The target was a bacterial ATP-dependent zinc protease.

Target sequence: MTDRKRRRRIIGWREWVALPDLGIRQIKAKVDTGARSSAIHASELERFEVDGKPWIRFQVFPQQTHDDAGTTASAPILDERLVRSSSGRASLRIVIATTVVINRRSHRIEVTLANRRLMGFRMLLGREAIRGRYLVDSSQSFLTHLNLTDSGTESEPGGSAKNLPDQQSH

Starting minibinder: QKKLSPASKRAIVAMHKGPKKAAEKLLNGESKESAEAEVEAMINEILKNAPPEEKEEFLKLMKKRVDIMYEYFGPDQ

Predicted complex (target, then binder):
């Protein structure tokens, strides 16, 4: 009875996530429970077919810096869906399925390809990506990134390592 | 937008499937280098007659994806 109600892990309202099937090691994502579907900024969209099945090739820009040259990604087209932005404007968007990694756990999500070039977050996690898996703490940010990256500051081997590995080990 | 050659289309499909296959090998205890070599061999065969710069682009993308897959599906502490 209770095994389908596993304790959900807590994530912040924004997190660093990975999309390995798209070649994205790390992208900043905002949790957007007002949206059913996730979205990612993509440009230079080119449809193609392989064995009669539709595919999309596109550029993604996971680093939100001026110098991000982008990387090429491809995925099978799952669907095309009418999606409303937070401004209320609707557009027809290509939908792909891909693997997301959050908090060292992975699952399949549906993601729409959108123009988010000028937005503060190039990726949004919609409620279908988080429902049943995560609770969102609106007061926290980047909880999962801290768990992955903080161990390196204290474990530098060498003649003078004076590490304090106390409170940061979780 | 550039038109994709048939070989490039096959390479894209291989890259999409191959890193997941490599991740399974990593979970089964095979080395990262063995998993990379398998996917690399697949890409090299598909693109054996392609321009070198095109082949190199796909190999770079493949390696990046395998590295990410290893990070999340390889040995976990």
């Amino acid at each position: 009875m209770t095994d389908r109600k596993r304790r959900r892990r807590i994530i912040g309202w924004r997190e660093w996530v990975a999309l390995p099937d798209l070649g994205i090691r790390q992208i900043k994502a905002k949790v957007d429970t007002g949206a059913r579907s996730s979205a990612i900024h993509a440009s230079e969209l080119e449809r193609f077919e392989v064995d009669g099945k539709p595919w999309i090739r596109f550029q993604v820009f996971p680093q939100q810096t001026h110098d991000d040259a982008g990387t090429t990604a491809s995925a099978p087209i799952l669907d095309e869906r009418l999606v409303r932005s937070s401004s209320g404007r609707a557009s027809l968007r290509i939908v792909i399925a891909t693997t997301v990694v959050i908090n060292r756990r992975s699952h399949r999500i549906e993601v729409t390809l959108a123009n988010r070039r000028l937005m503060g977050f190039r990726m949004l996690l919609g409620r279908e990506a988080i429902r049943g898996r995560y609770l969102v703490d609106s007061s926290q940010s980047f909880l999962t990134h801290l768990n992955l990256t903080d161990s390196g500051t204290e474990s530098e081997p060498g003649g003078s390592a004076k590490n304090l590995p106390d409170q940061q080990s979780h | 937008q550039k038109k994709l050659s048939p070989a490039s289309k096959r390479a894209i499909v291989a890259m999409h499937k191959g890193p997941k296959k490599a991740a399974e090998k990593l979970l089964n205890g095979e080395s990262k280098e063995s998993a990379e070599a398998e996917v690399e061999a697949m890409i090299n065969e598909i693109l054996k007659n392609a321009p070198p710069e095109e082949k190199e682009e796909f190999l770079k993308l493949m390696k990046k994806r395998v590295d990410i897959m290893y990070e999340y599906f390889g040995p976990d502490q």

All structures here were computed, and every effect on binding was read from those models rather than measured.

The first candidate, L4R, came out behind the starting design in the prediction. Leu4, in the binder's N-terminal loop, had rested against the target's Glu46, Phe48 and Arg57, whereas the arginine version could not be placed reliably. Losing a hydrophobic partner for Phe48 and bringing a positive charge near Arg57 may both have hurt.

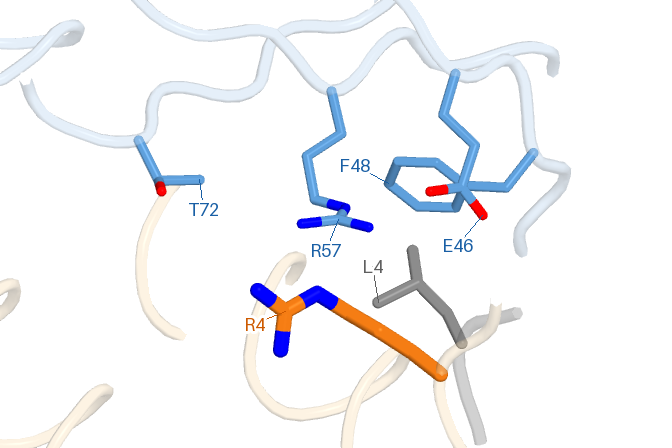
L4R laid onto the earlier pose beside target Glu46, Phe48 and Arg57, with the old side chain in gray, the new one in orange and target residues in blue. Here and below, any dashes link polar atoms that lie close in one sampled model; the discussion ignores those that don't recur across predictions.

D67E left predicted affinity about where it was. In the binder's third helix, aspartate and glutamate alike only grazed the target's Arg25. Binder Glu71 and Tyr72 picked up contacts with target Leu148, and Tyr72 also with target Leu146, but to no evident benefit. The starting design remained the parent, the one on which further mutations were made.

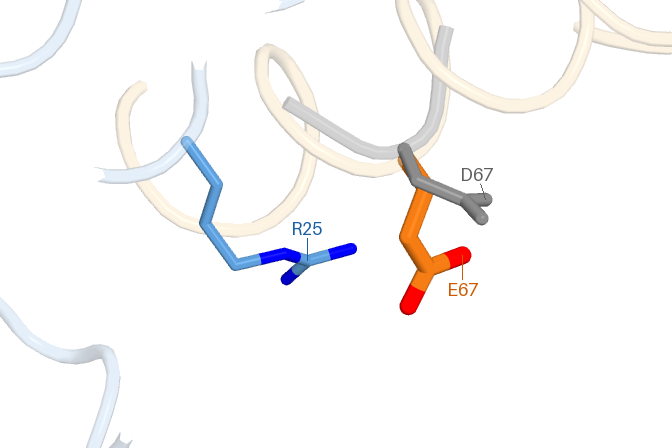
D67E next to target Arg25.

With K2G+D76S, the modelled interaction was essentially unchanged. Binder position 2 brushed the target's Glu46 with or without a side chain, and position 76, in the loop at the other end, had no lasting partner as aspartate or serine. Neither charge seemed to contribute much, and neither mutation was kept.

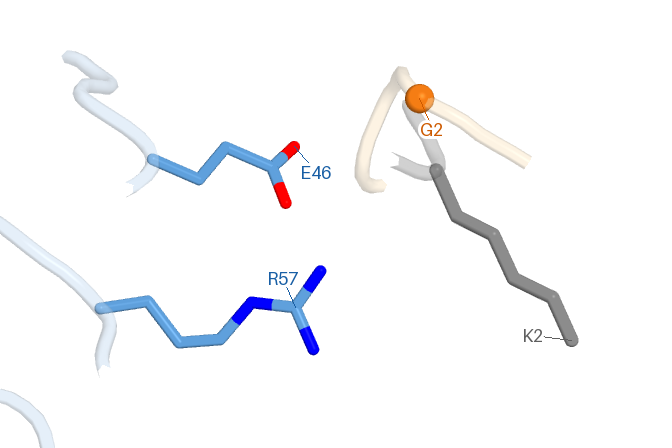
K2G with target Glu46 and Arg57.

L4N+D67E was expected to be a far weaker binder than the parent. No dependable complex emerged to show what became of Leu4's packing on target Glu46, Phe48 and Arg57. Since D67E alone had been neutral, the asparagine was the likely cause: its small polar amide is a poor substitute for leucine against an aromatic ring.

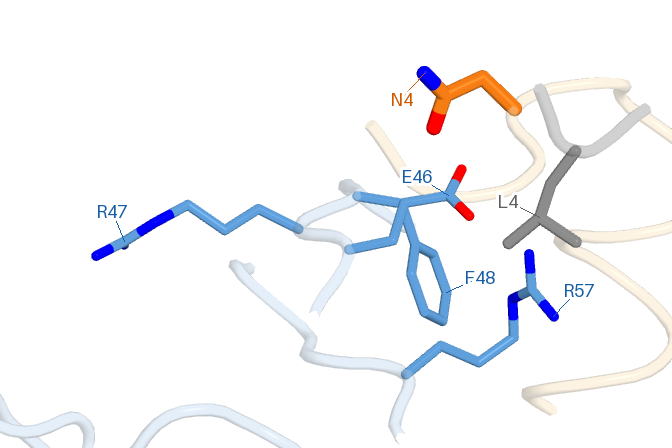
L4N overlaid on the parent's pose, among target Glu46, Arg47, Phe48 and Arg57.

Predicted affinity decreased with V13I+E57K. Val13, in the binder's first helix, had sat against target Val50 and Trp55, while binder Glu57, in the third, had skimmed target Thr72. The candidate's position on the target was uncertain. The extra methyl group might have crowded a snug site, but its effect could not be separated from that of the charge reversal.

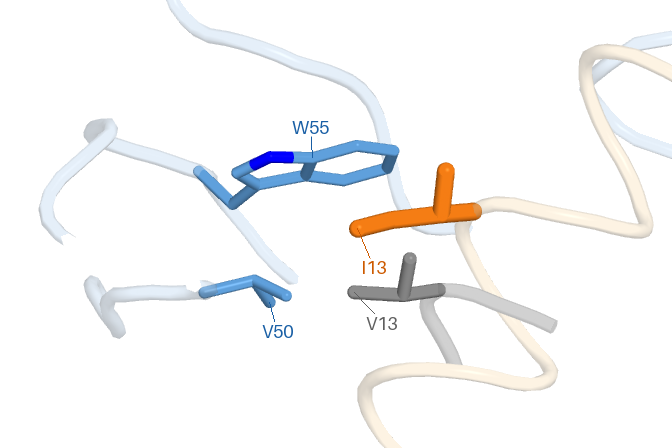
V13I beside target Val50 and Trp55.

P19Y+K64Y came out far ahead in the prediction and became the parent. In the binder's third helix, Lys64 had hardly reached target Gly23 and Thr71, whereas Tyr64 lay against Gly23. Glycine leaves the backbone accessible, a surface that can suit a flat ring. Binder position 19, in the first helix, made no consistent contact before or after. Elsewhere, binder Phe73 gained target Pro20 and binder Ile68 lost target Ile24. The contacts pointed toward Tyr64, although neither mutation was tested alone.

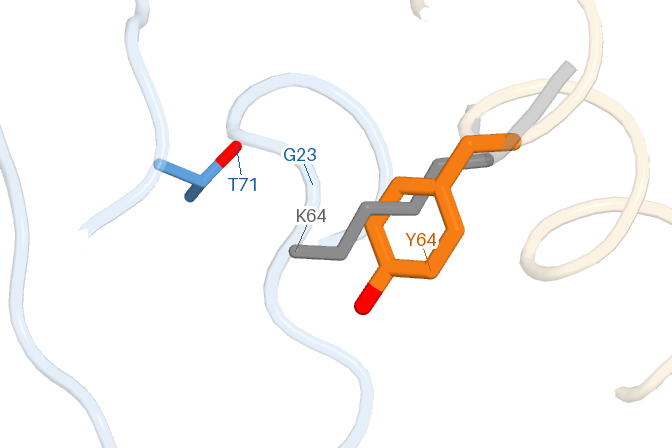
K64Y with target Gly23 and Thr71.

Q1M made no appreciable difference to predicted binding and was set aside. The binder's Gln1 had no settled partner, while methionine lay across target Glu44, Arg57 and Gln59, and the backbone of binder Lys2 formed a hydrogen bond to that arginine. Binder Phe73 meanwhile lost its contact with target Val101, which may have offset the gains.

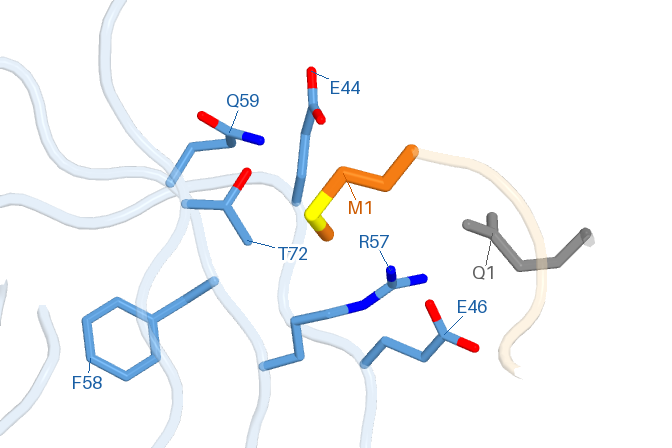
Q1M near target Glu44, Arg57 and Gln59, with the old binder laid onto the new pose.

The modelled interaction got much weaker with Y64K+R65Y, and no convincing arrangement of the two chains remained. The pair removed the binder's Tyr64 ring from target Gly23 and replaced its neighbour Arg65, which had hydrogen-bonded to the backbone of target Asp21 and Thr72 while leaning on Leu22 and Gly23. Tyrosine cannot reproduce arginine's spread of hydrogen-bond donors, so both changes plausibly contributed.

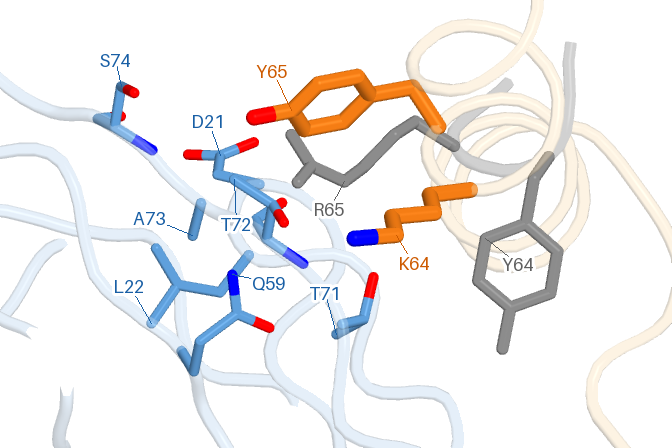
Y64K+R65Y superimposed on the parent's pose, near target Asp21, Leu22, Thr71 and Thr72.

V13M+F73P was predicted to weaken binding greatly. In the parent, binder Val13 had met target Val50 and Trp55, and binder Phe73 had met target Pro20 and Val101; the candidate gave no trustworthy complex. Proline removed the aromatic ring and could have distorted the end of the third helix, though the longer methionine might also have fitted poorly.

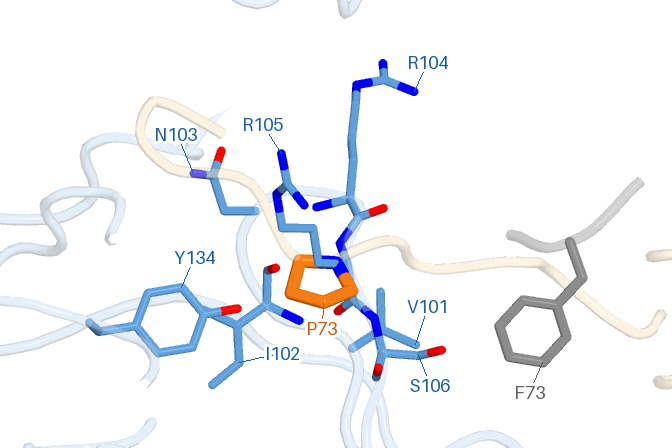
F73P placed on the parent's pose, with target Val101, Arg104 and Ser106.

S5T+A35G fell far behind the parent in the prediction, with no well-defined docking. Neither the binder's Ser5, in the N-terminal loop, nor its Ala35, in the second helix, had steadily touched the target, so the contacts did not explain this. Glycine tends to destabilize helices, which made an effect on the binder's own fold one possibility.

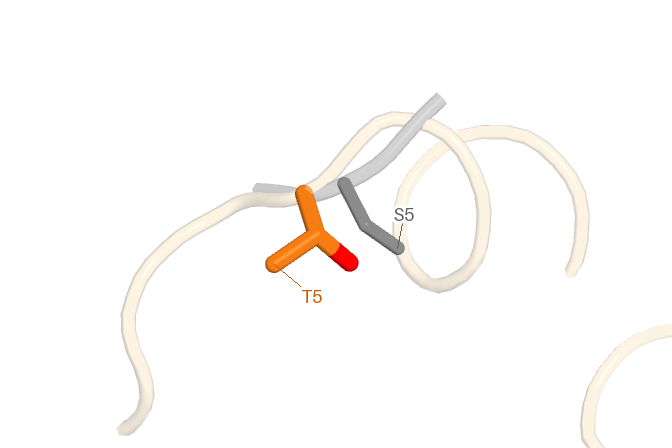
S5T, with no target residue close enough to be drawn.

I68K sharply decreased predicted affinity. Ile68, in the binder's third helix, had nestled against target Pro20, Gly23 and Arg25, and with lysine there the binder found no reliable placement. This single mutation tied the loss to one position. A branched hydrocarbon probably suited the proline ring and adjoining backbone, whereas lysine brought a charge that is costly to bury, especially beside an arginine.

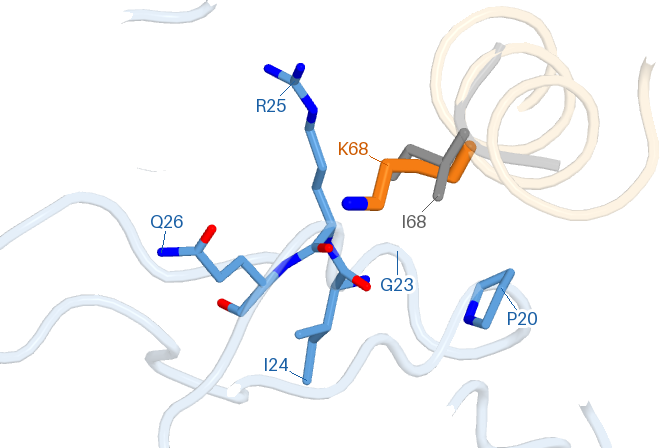
I68K laid onto the parent's pose, by target Pro20, Gly23, Ile24 and Arg25.

R65E+E71D was expected to be a much weaker binder, and its bound geometry was unresolved. Glutamate could not donate the hydrogen bonds that binder Arg65 had made to the backbone of target Asp21 and Thr72, and it may have been repelled by Asp21. Shortening binder Glu71 could also have strained its salt bridge with target Arg25. How the loss divided between them was unknown.

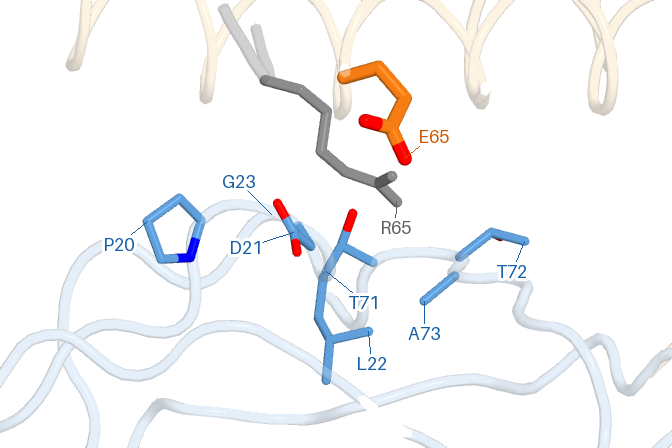
R65E overlaid on the parent's pose, with target Asp21, Leu22, Gly23 and Thr72.

Y19Q was predicted to strengthen binding and was carried forward. Where the binder's Tyr19 had found no regular partner, glutamine formed a hydrogen bond to the backbone of target Asp21. Its flexible amide apparently reached a polar group that the rigid ring had not. Binder Phe73 lost its contact with target Pro20, but the balance was still favorable.

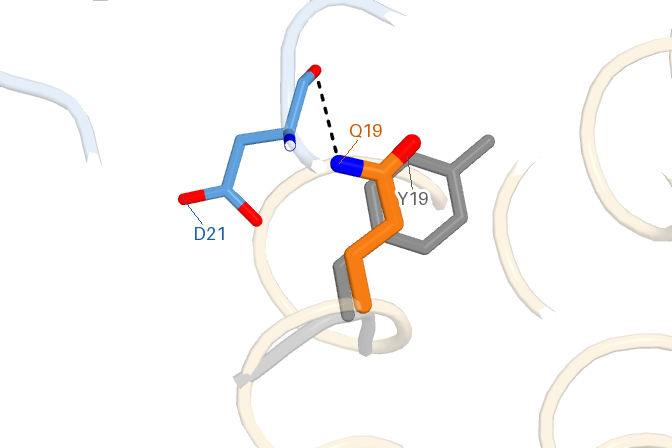
Y19Q beside target Asp21.

For L4Q+D67H, the modelled interaction got far weaker than the new parent's. Binder Leu4 had been lying against target Phe48 and Arg57, and binder Asp67 had only just reached target Arg25; the candidate's own contacts could not be assigned. The histidine may have played a part, but the result matched those with arginine and asparagine in suggesting that position 4 needed a nonpolar side chain.

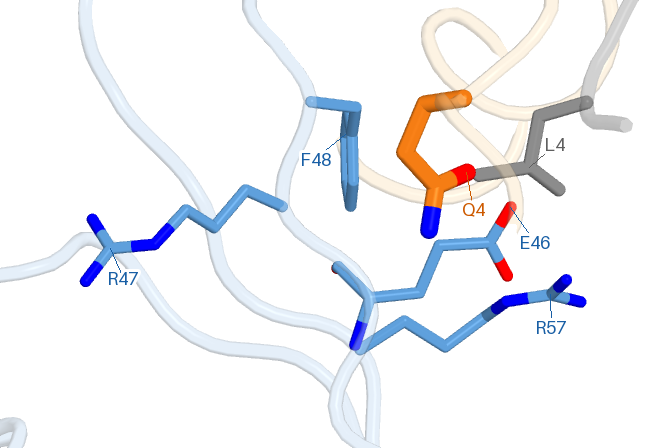
L4Q set on the parent's pose, next to target Glu46, Phe48 and Arg57.

Q19E+Y72I came out behind in the prediction. Glutamate at binder position 19 lost the hydrogen bond to target Asp21, as would fit an acid lacking the amide's donor. Binder Tyr72 had covered target Ala18 and Val101 and hydrogen-bonded to the backbone of target Arg25. Isoleucine kept Val101 and touched target Pro20, but gave up Ala18 and that bond. Binder Phe73 also left target Ser106, and a new hydrogen bond from binder Tyr64 to the backbone of target Gly23 did not compensate. Either mutation could have been responsible.

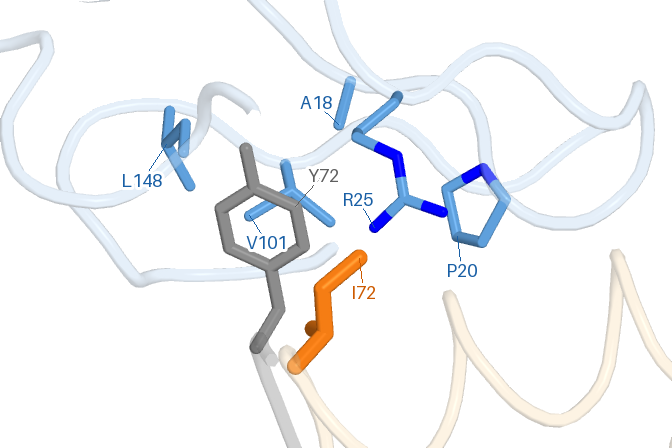
Y72I among target Ala18, Pro20, Arg25 and Val101.

Predicted affinity decreased steeply with I12R. Ile12, in the binder's first helix, had packed against the rings of target Phe48 and Trp55, and the arginine version yielded no credible complex. That aromatic patch probably favored a compact hydrophobic partner over a long charged one, particularly with the target's Arg57 close by.

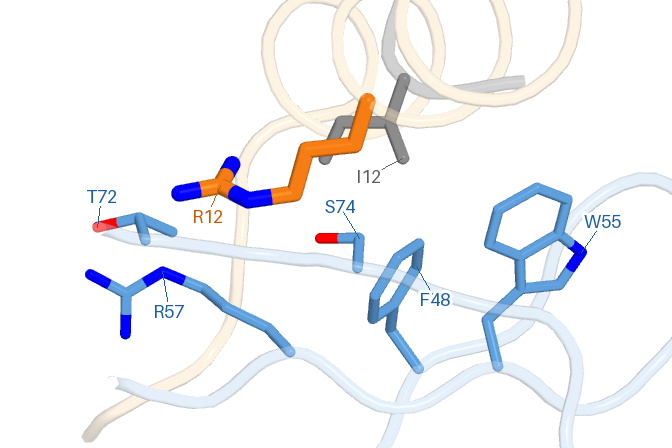
I12R superimposed on the parent's pose, near target Phe48, Trp55 and Arg57.

Q1M+L27K was expected to be a stronger binder and took over as the parent. Binder Met1 again lay on target Glu44, Arg57 and Gln59, where glutamine had made no stable contact. In the binder's first helix, Lys27 just reached target Ser106, whereas Leu27 had lacked a steady partner, and binder Tyr72 added target Leu146. Because Q1M alone had been neutral in an earlier parent, the gain might have come from Lys27, from the combination or from the Gln19 background.

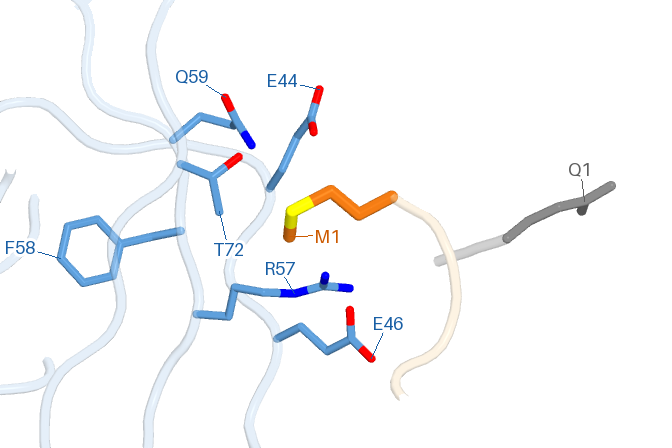
Q1M with target Glu44, Arg57 and Gln59, the old binder overlaid on the new pose.

V13L+R65V was predicted to weaken binding and was not kept. Binder Leu13 retained valine's partners, target Val50 and Trp55. Binder Arg65 had pressed on target Gly23 and hydrogen-bonded to the backbone of target Thr72, whereas valine only skimmed target Pro20 and Gly23, and binder Met69 lost its hold on Pro20. The visible losses thus lay around the shortened residue 65, although a cost from leucine could not be excluded.

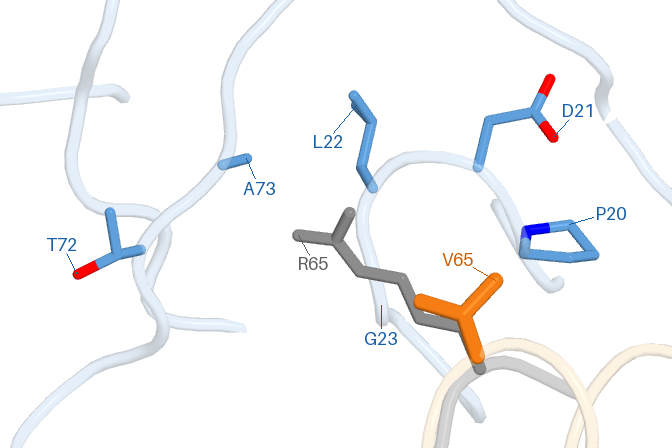
R65V near target Pro20, Gly23 and Thr72.

The best design overall carried Q1M+P19Q+L27K+K64Y relative to the start. It was expected to be a far stronger binder, and its interface was modelled with confidence.

Final sequence: MKKLSPASKRAIVAMHKGQKKAAEKLKNGESKESAEAEVEAMINEILKNAPPEEKEEFLKLMKYRVDIMYEYFGPDQ

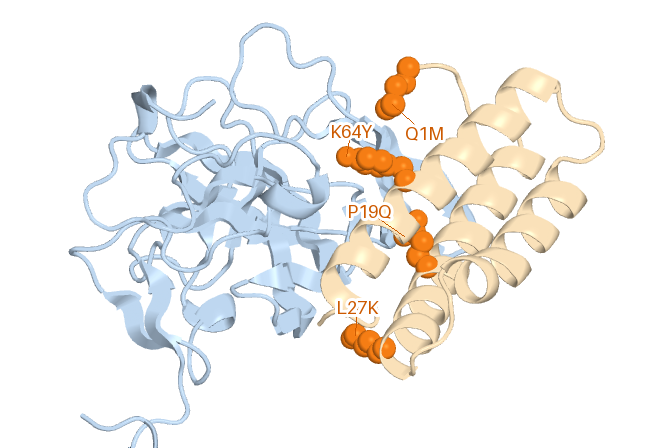
The whole final complex, with the target in pale blue, the binder in pale orange and the side chains that differ from the start as orange spheres.

The predictions favored a binder that covered two patches on this target. The first, formed by target Phe48, Val50 and Trp55, was met by binder Leu4, Ile12 and Val13, flanked by Lys9 and His16. Aliphatic side chains appeared necessary at positions 4 and 12. Valine was the safest choice at 13, though larger residues were tried only alongside other mutations. Binder Met1 extended this edge without showing a benefit by itself.

The second patch, running from target Ala18 to Arg25 and taking in Thr72 and Val101, favored hydrophobic packing bordered by polar contacts. On the binder, that meant nonpolar Ile68 and Met69, aromatic rings at 64, 72 and 73, hydrogen-bond donors able to reach the target's backbone at Gln19 and Arg65, and Glu71 opposite target Arg25. Single mutations supported Ile68 and Gln19 directly; the rest was inferred from contacts and paired mutations.

Above all, the predictions argued against positive charge at binder positions 4, 12 and 68, and against polar replacements for Leu4. More tentatively, they disfavored replacing Arg65 or Tyr72, putting an acid at 19, and introducing proline or glycine into the helices, even away from the interface.